Changing an antibody interface with the energy transducer TonB

The target was TonB from Comamonadaceae, a bacterial energy transducer, of which the sequence used may represent one domain. The site was a largely helical surface bordered by loops and short stretches of strand.

Target sequence: MVAAPSAAETPQDYKQDAARHLYAAYAPLVRKGKLEPLLYGVAIVETELDVDGKVLGVQILRPPAAPEVGPWIVRMIQAASPLPAPARMGPGRFTEIWLVERAGTFQLDTLSEGQN

Starting antibody Fv: VH: QVQLQQSDAELVKPGASVKISCKASGYDFKYFIIHWAKQKPEQGLEWIGYIIPVEDTTKYNEKFKGKATLTADKSSSTAYMQLNSLTSEDSAVYFCKRELDDHWGQGTTLTVSS VL: DIQMTQSPASLSVSVGETVTITCRASENIDNNLAWYQQKQGKSPQLLVYAADKLADGVPSRFSGSGSGTQYSLKINSLQSEDFGSYYCQHDDYDSLTFGGGTRLEIK

In silico complex, binder last:
């Protein structure tokens, strides 16, 4: 799936477009509604992009306290490359918080609907 | 219940190819990573590579490039590993494993014998 | 490539003894290290992840420790069901590397 370029001018606005792209790529796994009270894993990740939105790297800034969640997130982001081209923002880095439930469903903090 | 069911043991001649299957059930197959590993008799584990079925994304241990080919059939929820140009060094038990929550197949024994 | 050197290769011990198995990485792996147990004829099972965190259902007599390049798995008060092989494993998010394994036998 090739996304339209992002019109965002800042990393804060760009992460909205990136989050929507990931939701489109992994729609059956996106938790609709509020997250469970006790999450399986929470990770803070940083993604580096080139001018075309190609993922150059993913780093775990805060590792999840659950087995295999971190590597899974990294590989999922890499597989969703390219992200929307950062046409206005330019190449750079942005951060996202992944909120993962035991079944592998998730929300991204940028688009989170809260937690019960 | 997440389950990975691997194909039966194989006995093959040197120079042949074999295709080992790993059929998944109990979850949405195409969005979860499948790893493959090799274990020779009374020896350690060796990672071969992984596949992410939704995009057919693969990554290989350099040692196995050209030896192994990983594929997935999303319609049958089955991952495959093909091994080419078999020699006795390929005789081993091969495992598939789903990433997230430690799910393994039961293993497939491959014997390469003249 | 990161290399994982595991020792000892085998070990004969009695029930009730304390066992320590070590795993050395060729460079800093930032606690991205897991320990697996494999009983003969079975698939591996996760014991420890992130160097020192027990997987669900693992008895507290197992513990992981270490940092940087050196890591250990300790089994306090060994039980008869603890026989088998033990492997460390590193995942650098690009590839996986297993240690050579340790076979734990009852004396």
């Amino acid at each position: 799936m090739v996304a339209a370029p992002s019109a965002a001018e800042t990393p804060q606005d760009y992460k909205q477009d990136a989050a929507r792209h990931l939701y489109a790529a992994y729609a059956p796994l996106v938790r609709k509604g509020k997250l469970e009270p006790l999450l399986y894993g929470v990770a803070i990740v940083e993604t580096e992009l080139d001018v075309d939105g190609k993922v150059l790297g993913v780093q775990i800034l805060r590792p999840p306290a659950a087995p295999e969640v971190g590597p899974w997130i990294v590989r999922m982001i890499q597989a969703a490359s390219p992200l929307p081209a950062p046409a206005r923002m330019g190449p750079g880095r942005f951060t996202e918080i992944w909120l993962v439930e035991r079944a592998g469903t998730f929300q991204l903090d940028t688009l989170s609907e809260g937690q019960n | 219940q997440v389950q990975l069911q691997q194909s039966d043991a194989e006995l093959v001649k040197p120079g042949a190819s074999v295709k080992i299957s790993c059929k998944a059930s109990g979850y949405d197959f195409k969005y979860f990573i499948i790893h493959w590993a090799k274990q020779k008799p009374e020896q350690g584990l060796e990672w071969i590579g992984y596949i992410i079925p939704v995009e057919d994304t693969t990554k290989y241990n350099e040692k196995f490039k050209g030896k192994a080919t990983l594929t997935a059939d999303k319609s049958s929820s089955t991952a495959y590993m093909q091994l080419n140009s078999l020699t006795s060094e390929d005789s081993a038990v091969y495992f598939c494993k789903r990433e997230l929550d430690d799910h393994w197949g039961q293993g497939t024994t491959l014997t390469v014998s003249s | 490539d990161i290399q994982m050197t595991q020792s000892p290769a085998s070990l004969s011990v009695s029930v009730g003894e304390t066992v320590t198995i070590t795993c050395r990485a060729s460079e800093n792996i930032d606690n991205n290290l897991a320990w697996y147990q494999q009983k003969q004829g079975k698939s591996p099972q996760l014991l420890v992840y992130a160097a020192d965190k027990l997987a669900d259902g693992v008895p507290s007599r197992f513990s992981g420790s270490g940092s940087g390049t050196q890591y250990s798995l300790k089994i306090n008060s060994l039980q008869s069901e603890d026989f088998g092989s033990y492997y460390c494993q590193h995942d650098d998010y690009d590839s996986l590397t297993f240690g050579g394994g340790t076979r734990l036998e009852i004396k």

The site's helices included Y26, L29, P67, E68, P71, W72, R75 and M76, its strands Y40 and G104, and its loops L38, A65, R102 and A103. Target residues carry no prefix here, while H: and L: mark the antibody's heavy and light chains, each numbered sequentially. All structures and effects described were predicted by computer, and none was measured. Each mutant was compared with the template, the best design up to that point, which was initially the starting Fv.

The first mutant was H:I52V/L:D91E. H:I52 in CDR-H2 had rested against R75, while L:D91 in CDR-L3 had touched P71 and formed a salt bridge with R75. Computed binding went down sharply, and no reliable pose emerged. Glutamate kept the charge but may have been too long for that bridge, although the smaller valine could also have contributed.

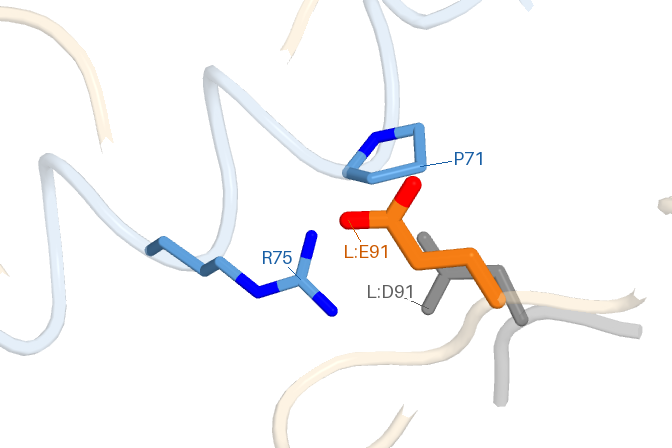
L:D91E near P71 and R75, overlaid on the template's pose, with the old side chain gray, the new one orange and target residues blue. Here and below, any dashes link polar atoms that lie close in one sampled model; the text counts only contacts that most of the models share.

L:D94E lengthened a CDR-L3 acid that had only grazed R75. The change was predicted to be harmless, with no clear gain. Glutamate remained just as peripheral, which probably explained the indifference, and the template was retained.

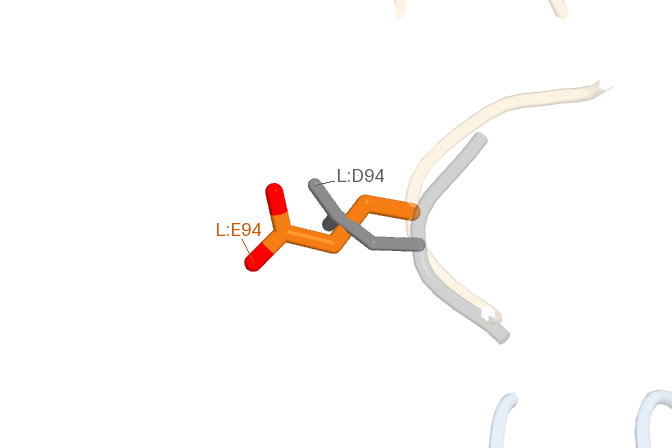
L:D94E, with no target residue near enough to be drawn.

In H:L100M/L:D91E, the longer light-chain acid accompanied a change in CDR-H3, where H:L100 had nestled against Y40, V69 and W72 and hydrogen-bonded to E68 through its backbone. The pair was predicted to be severely damaging, and the complex could not be placed with confidence. Recurrence cast suspicion on L:D91E, but flexible methionine might also have fitted poorly where branched leucine had sat.

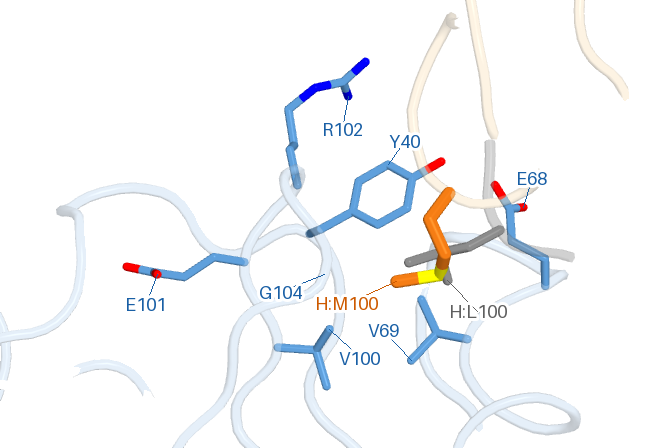
H:L100M with surrounding residues including Y40, E68 and V69.

H:Y31F/H:Y50W exchanged aromatic residues. H:Y31 in CDR-H1 had lain against Y26, P28 and L29, and H:Y50 in CDR-H2 against R75. This mutant came out behind in the prediction. Both new rings kept the same partners, so the contacts did not explain the decline.

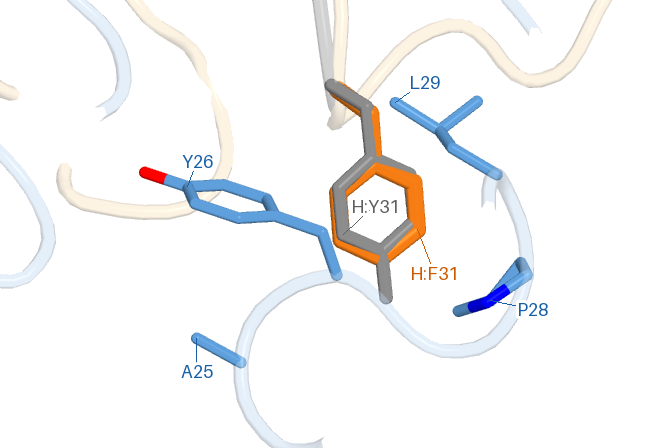
H:Y31F beside Y26, P28 and L29.

H:Y31E/H:Y50D/L:D91Q made those two tyrosines acidic and neutralized the aspartate paired with R75. The combination was expected to hurt greatly, and it yielded no dependable pose. Plausibly it was costly to put a charge against the nonpolar patch at L29 while giving up aromatic packing and a salt bridge.

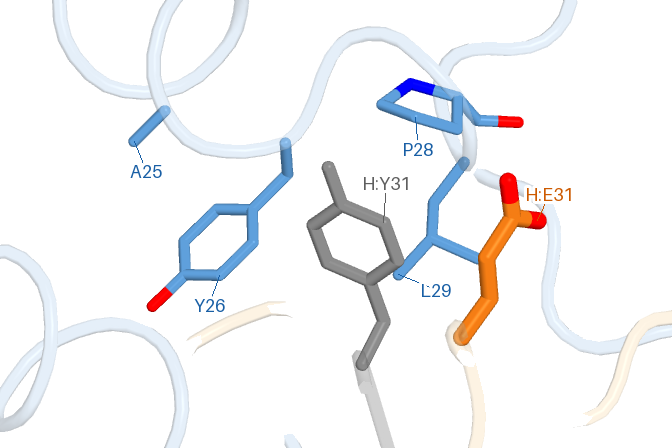
H:Y31E near Y26, P28 and L29.

The mutant H:D102S/L:Y93R altered both CDR3 loops. H:D102 had made a backbone hydrogen bond to E68 despite their like charges, and L:Y93 had covered I60, G70, P71 and V74. It fell far behind in the prediction, with its placement unresolved. Any relief from removing the acid was perhaps outweighed by bringing arginine onto a hydrophobic surface near R75.

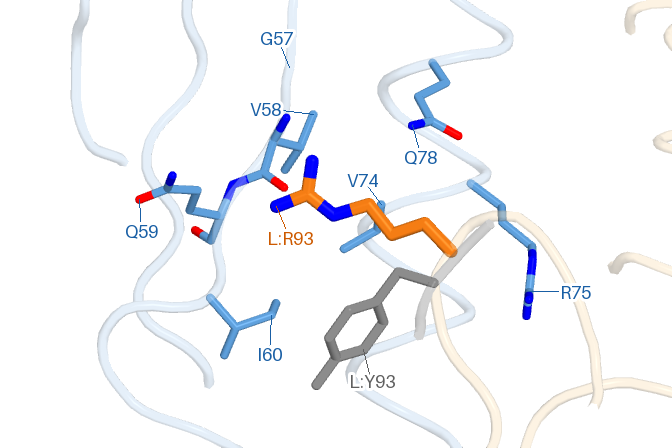
L:Y93R overlaid on the template's pose, near I60, V74 and R75.

H:F32V shrank a CDR-H1 residue that had leaned on L29 and G104. This single change was predicted to be very harmful, leaving no credible arrangement of the complex. Valine probably could not span the space filled by the ring, which can lie close against a glycine.

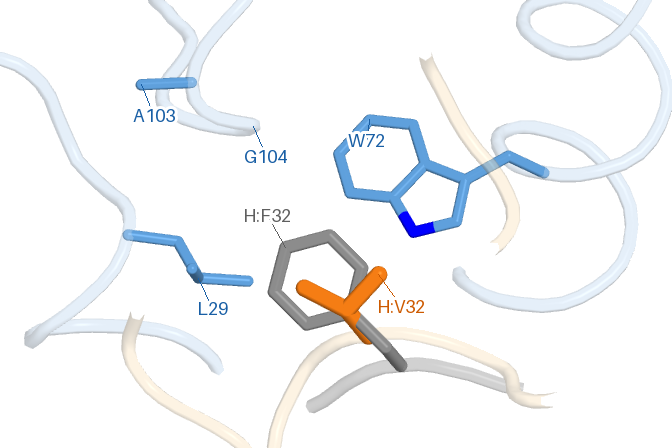
H:F32V among L29, W72, A103 and G104.

Next came H:E99D/L:Y49E. H:E99 in CDR-H3 had touched E68, P71 and W72 and paired with R75; the framework residue L:Y49 had lain along A65, A66 and P67, hydrogen-bonding to the backbone of A65. Computed binding dropped steeply, and the pose became uncertain. Aspartate may have fallen short of R75, or glutamate may have been a poor substitute for the ring.

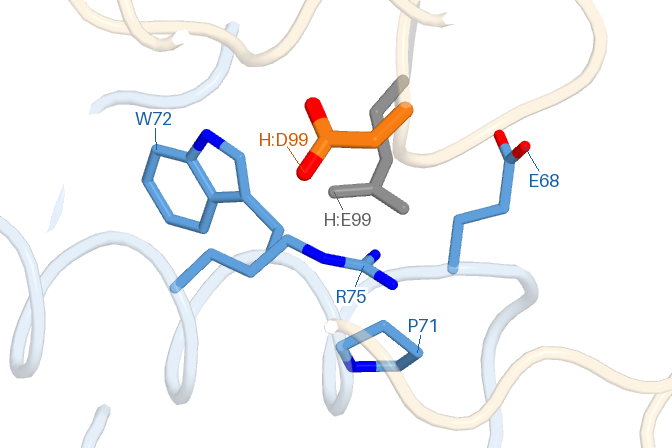
H:E99D overlaid on the template's pose, with E68, P71, W72 and R75.

H:D28L/H:D101G removed two acids. H:D28 in CDR-H1 had scarcely reached P28, whereas H:D101 in CDR-H3 had a salt bridge with R102 and a backbone hydrogen bond to E68. The mutant came out far ahead in the prediction and became the template. In a shifted pose, H:L28 met Y26, P28 and L29, and the H:G101 backbone bonded to Y40 and E68. H:Y31 left P28 and L29 for W72 and M76, H:F32 gained W72, and H:Y50 left R75. Leucine likely suited the nonpolar patch while glycine let the loop settle, though their contributions were not separated.

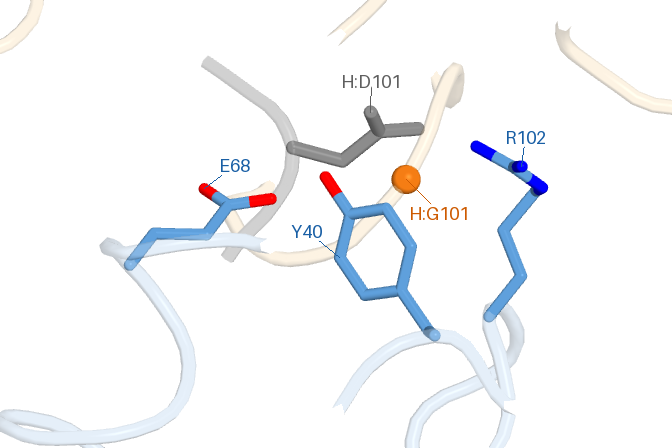
H:D101G with Y40, E68 and R102.

H:I33A trimmed a CDR-H1 side chain that had pressed on R75. It was predicted to be helpful and was carried forward. Alanine hardly touched R75, but the arginine gained a salt bridge with H:E55 and a hydrogen bond from the H:Y31 backbone, while CDR-H3 lost contacts with Y40. Removing bulk apparently gave R75 room to reach polar partners.

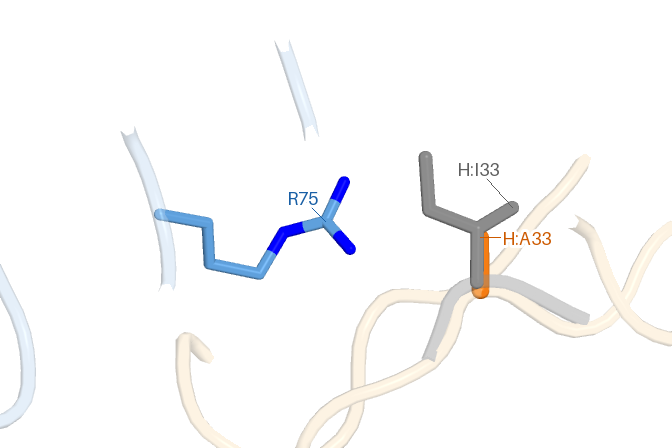
H:I33A next to R75.

H:A33W/L:N32Y placed large rings at that alanine, on the fringe of R75, and at a CDR-L1 asparagine that had contacted P67. The prediction put this mutant far behind, without a trustworthy pose. Tryptophan crowding R75 would fit the earlier gain from alanine, although the tyrosine could not be cleared.

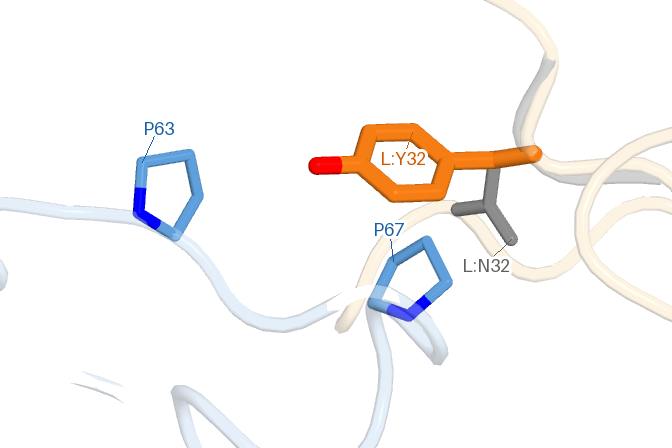
L:N32Y overlaid on the template's pose, near P63 and P67.

In H:Y31M/L:K53V, the tyrosine had been touching Y26, M76 and A79, with backbone bonds to W72 and R75, and the CDR-L2 lysine had rested on A65. Computed binding went up, and both changes entered the template. H:M31 preserved those contacts and added packing against R75, while L:V53 just brushed L38. A pliable hydrophobic chain may have fitted better between the helices, or shedding the lysine's charge may have helped.

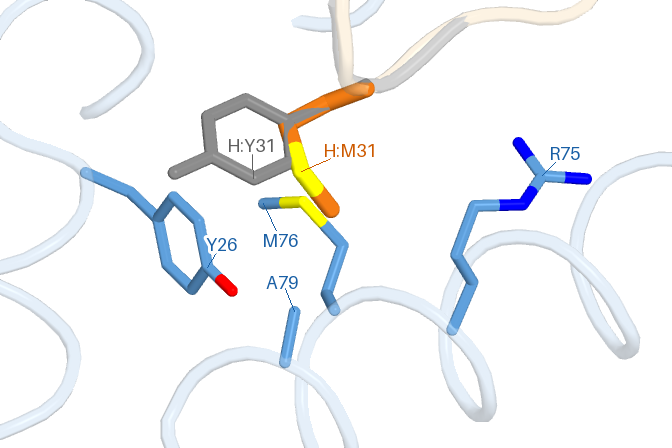
H:Y31M among Y26, R75, M76 and A79.

H:G101E/L:Y49M changed a glycine by then only loosely touching Y40, E68 and R102, and a tyrosine that had come to lie against Y40. The pair was expected to hurt. H:E101 packed against R102 without a salt bridge and hydrogen-bonded to Y40 and the A103 backbone, while L:M49 still met Y40. The added contacts evidently did not compensate, perhaps for lost glycine flexibility or lost aromatic packing.

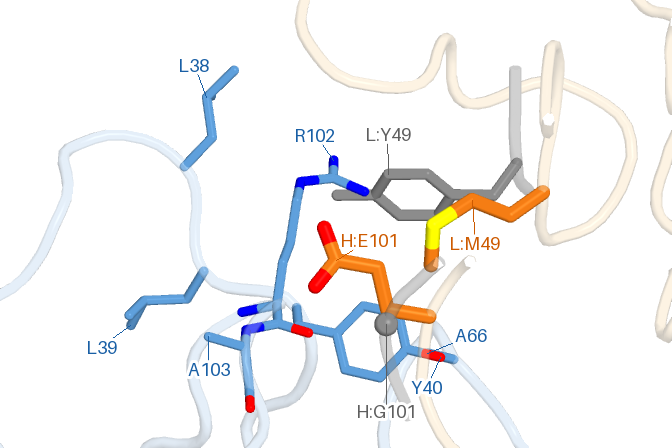
H:G101E and L:Y49M with nearby residues including Y40, R102 and A103.

H:M31I/L:D91N/L:Y93E involved the methionine against Y26, R75, M76 and A79, an aspartate now barely reaching Y40 and P67, and a tyrosine on E68 and P71. Together the changes were predicted to be advantageous, and all were adopted. H:I31 kept Y26, R75 and M76, L:N91 skirted P67 and E68, and L:E93 lay on P67 and P71. Both H:G101, through its backbone, and L:Y49 engaged R102. Since L:D91 no longer paired with R75, neutralizing it near E68 may have been useful, but no change was isolated.

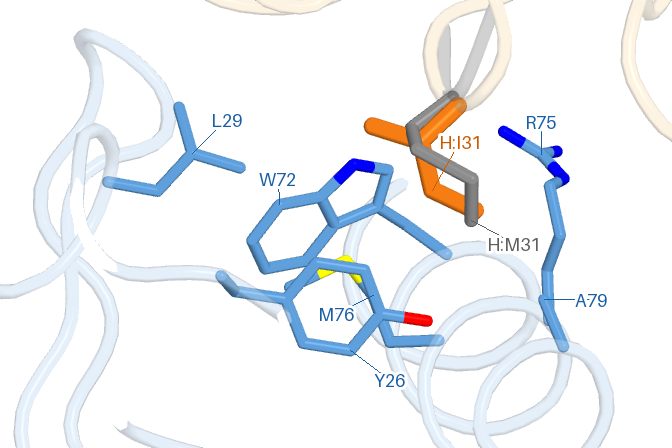
H:M31I with Y26, W72, R75, M76 and A79.

H:L100A/L:Y49L reduced two side chains flanking Y40. H:L100 had also contacted E68, W72 and G104, and L:Y49 had met R102. Computed binding went down drastically, and no convincing pose remained. The smaller residues probably left gaps in the center of the interface.

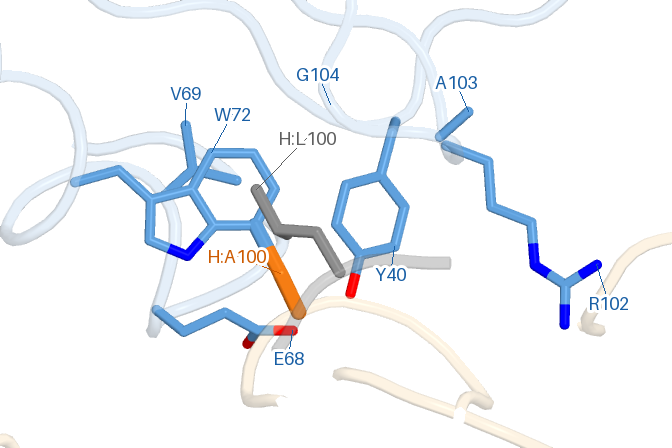
H:L100A with neighbors including Y40, E68, W72 and G104.

H:I31Y/H:I52V restored tyrosine where isoleucine had touched Y26, R75 and M76, and shortened the other isoleucine beside R75. The mutant was predicted to be tolerated, about level with the template, which stayed in place. H:Y31 contacted Y26, M76 and A79 and kept the backbone bond to R75, and H:V52 still reached R75. This pointed further toward L:D91E as the first mutant's problem, although the pose had since moved.

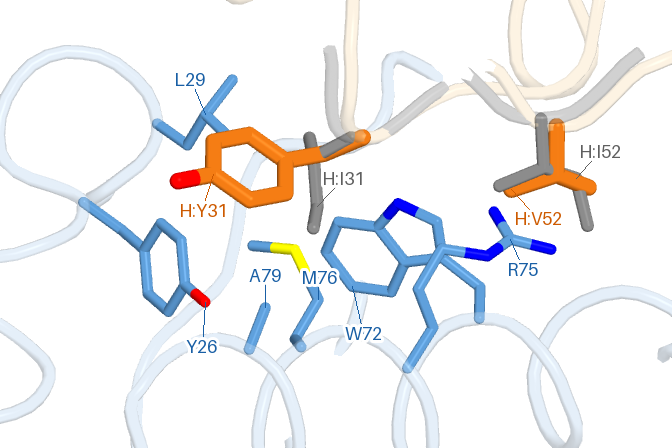
H:I31Y and H:I52V with Y26, R75, M76 and A79.

H:I52Y/L:E93H introduced rings in place of the isoleucine against R75 and the glutamate over P67 and P71. It was predicted to be strongly damaging. H:Y52 packed against R75 and hydrogen-bonded to it, but H:I31 and H:V54 lost their hold on that arginine, and L:H93 retained only P67. The bulky tyrosine may have displaced R75 from its other partners, with the loss of P71 possibly adding to the cost.

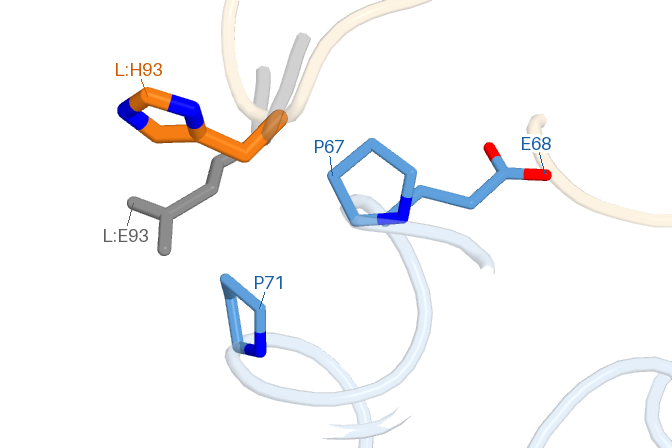
L:E93H near P67, E68 and P71.

H:L28S/H:G101D replaced the leucine on Y26 and L29 and the glycine whose backbone bonded to R102. This mutant came out behind in the prediction. H:S28 made no lasting contact, while H:D101 kept a backbone bond to R102 and touched A103 without recovering its original salt bridge. Lost hydrophobic packing was a likely cause, though an acid at H:101 had also accompanied an earlier decline.

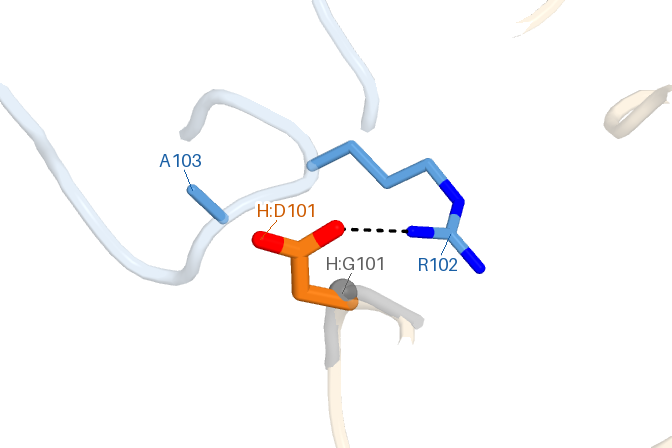
H:G101D beside R102 and A103.

The best design overall was thus the template established by H:M31I/L:D91N/L:Y93E. It differed from the start by H:D28L/H:Y31I/H:I33A/H:D101G/L:K53V/L:D91N/L:Y93E and came out far ahead of it in the prediction, with a confidently modelled interface.

Final Fv: VH: QVQLQQSDAELVKPGASVKISCKASGYLFKIFAIHWAKQKPEQGLEWIGYIIPVEDTTKYNEKFKGKATLTADKSSSTAYMQLNSLTSEDSAVYFCKRELGDHWGQGTTLTVSS VL: DIQMTQSPASLSVSVGETVTITCRASENIDNNLAWYQQKQGKSPQLLVYAADVLADGVPSRFSGSGSGTQYSLKINSLQSEDFGSYYCQHNDEDSLTFGGGTRLEIK

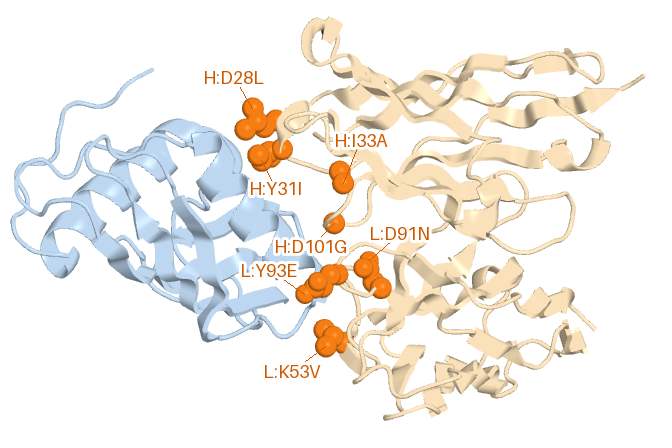
The final complex, with the target pale blue, the binder pale orange and side chains differing from the start as orange spheres.

Taken together, the predictions favored hydrophobic cover for Y26, L29, W72 and M76, supplied by leucine at H:28, isoleucine, methionine or tyrosine at H:31, and phenylalanine at H:32. Around Y40 they favored keeping H:L100 and L:Y49, with glycine at H:101 offering its backbone to R102. R75 was best served by the acids H:E55 and H:E99, a small residue at H:33 and a modest aliphatic one at H:52. Near P67 and P71, the preferred design carried neutral L:N91 and L:E93.

The predictions argued against shrinking H:F32 or H:L100, crowding R75 with rings at H:33 or H:52, and placing acids at H:101 or against the nonpolar patch. Only the preferences at H:32 and H:33 rested on single changes; the others were inferred from combinations and modelled contacts, and were correspondingly less certain.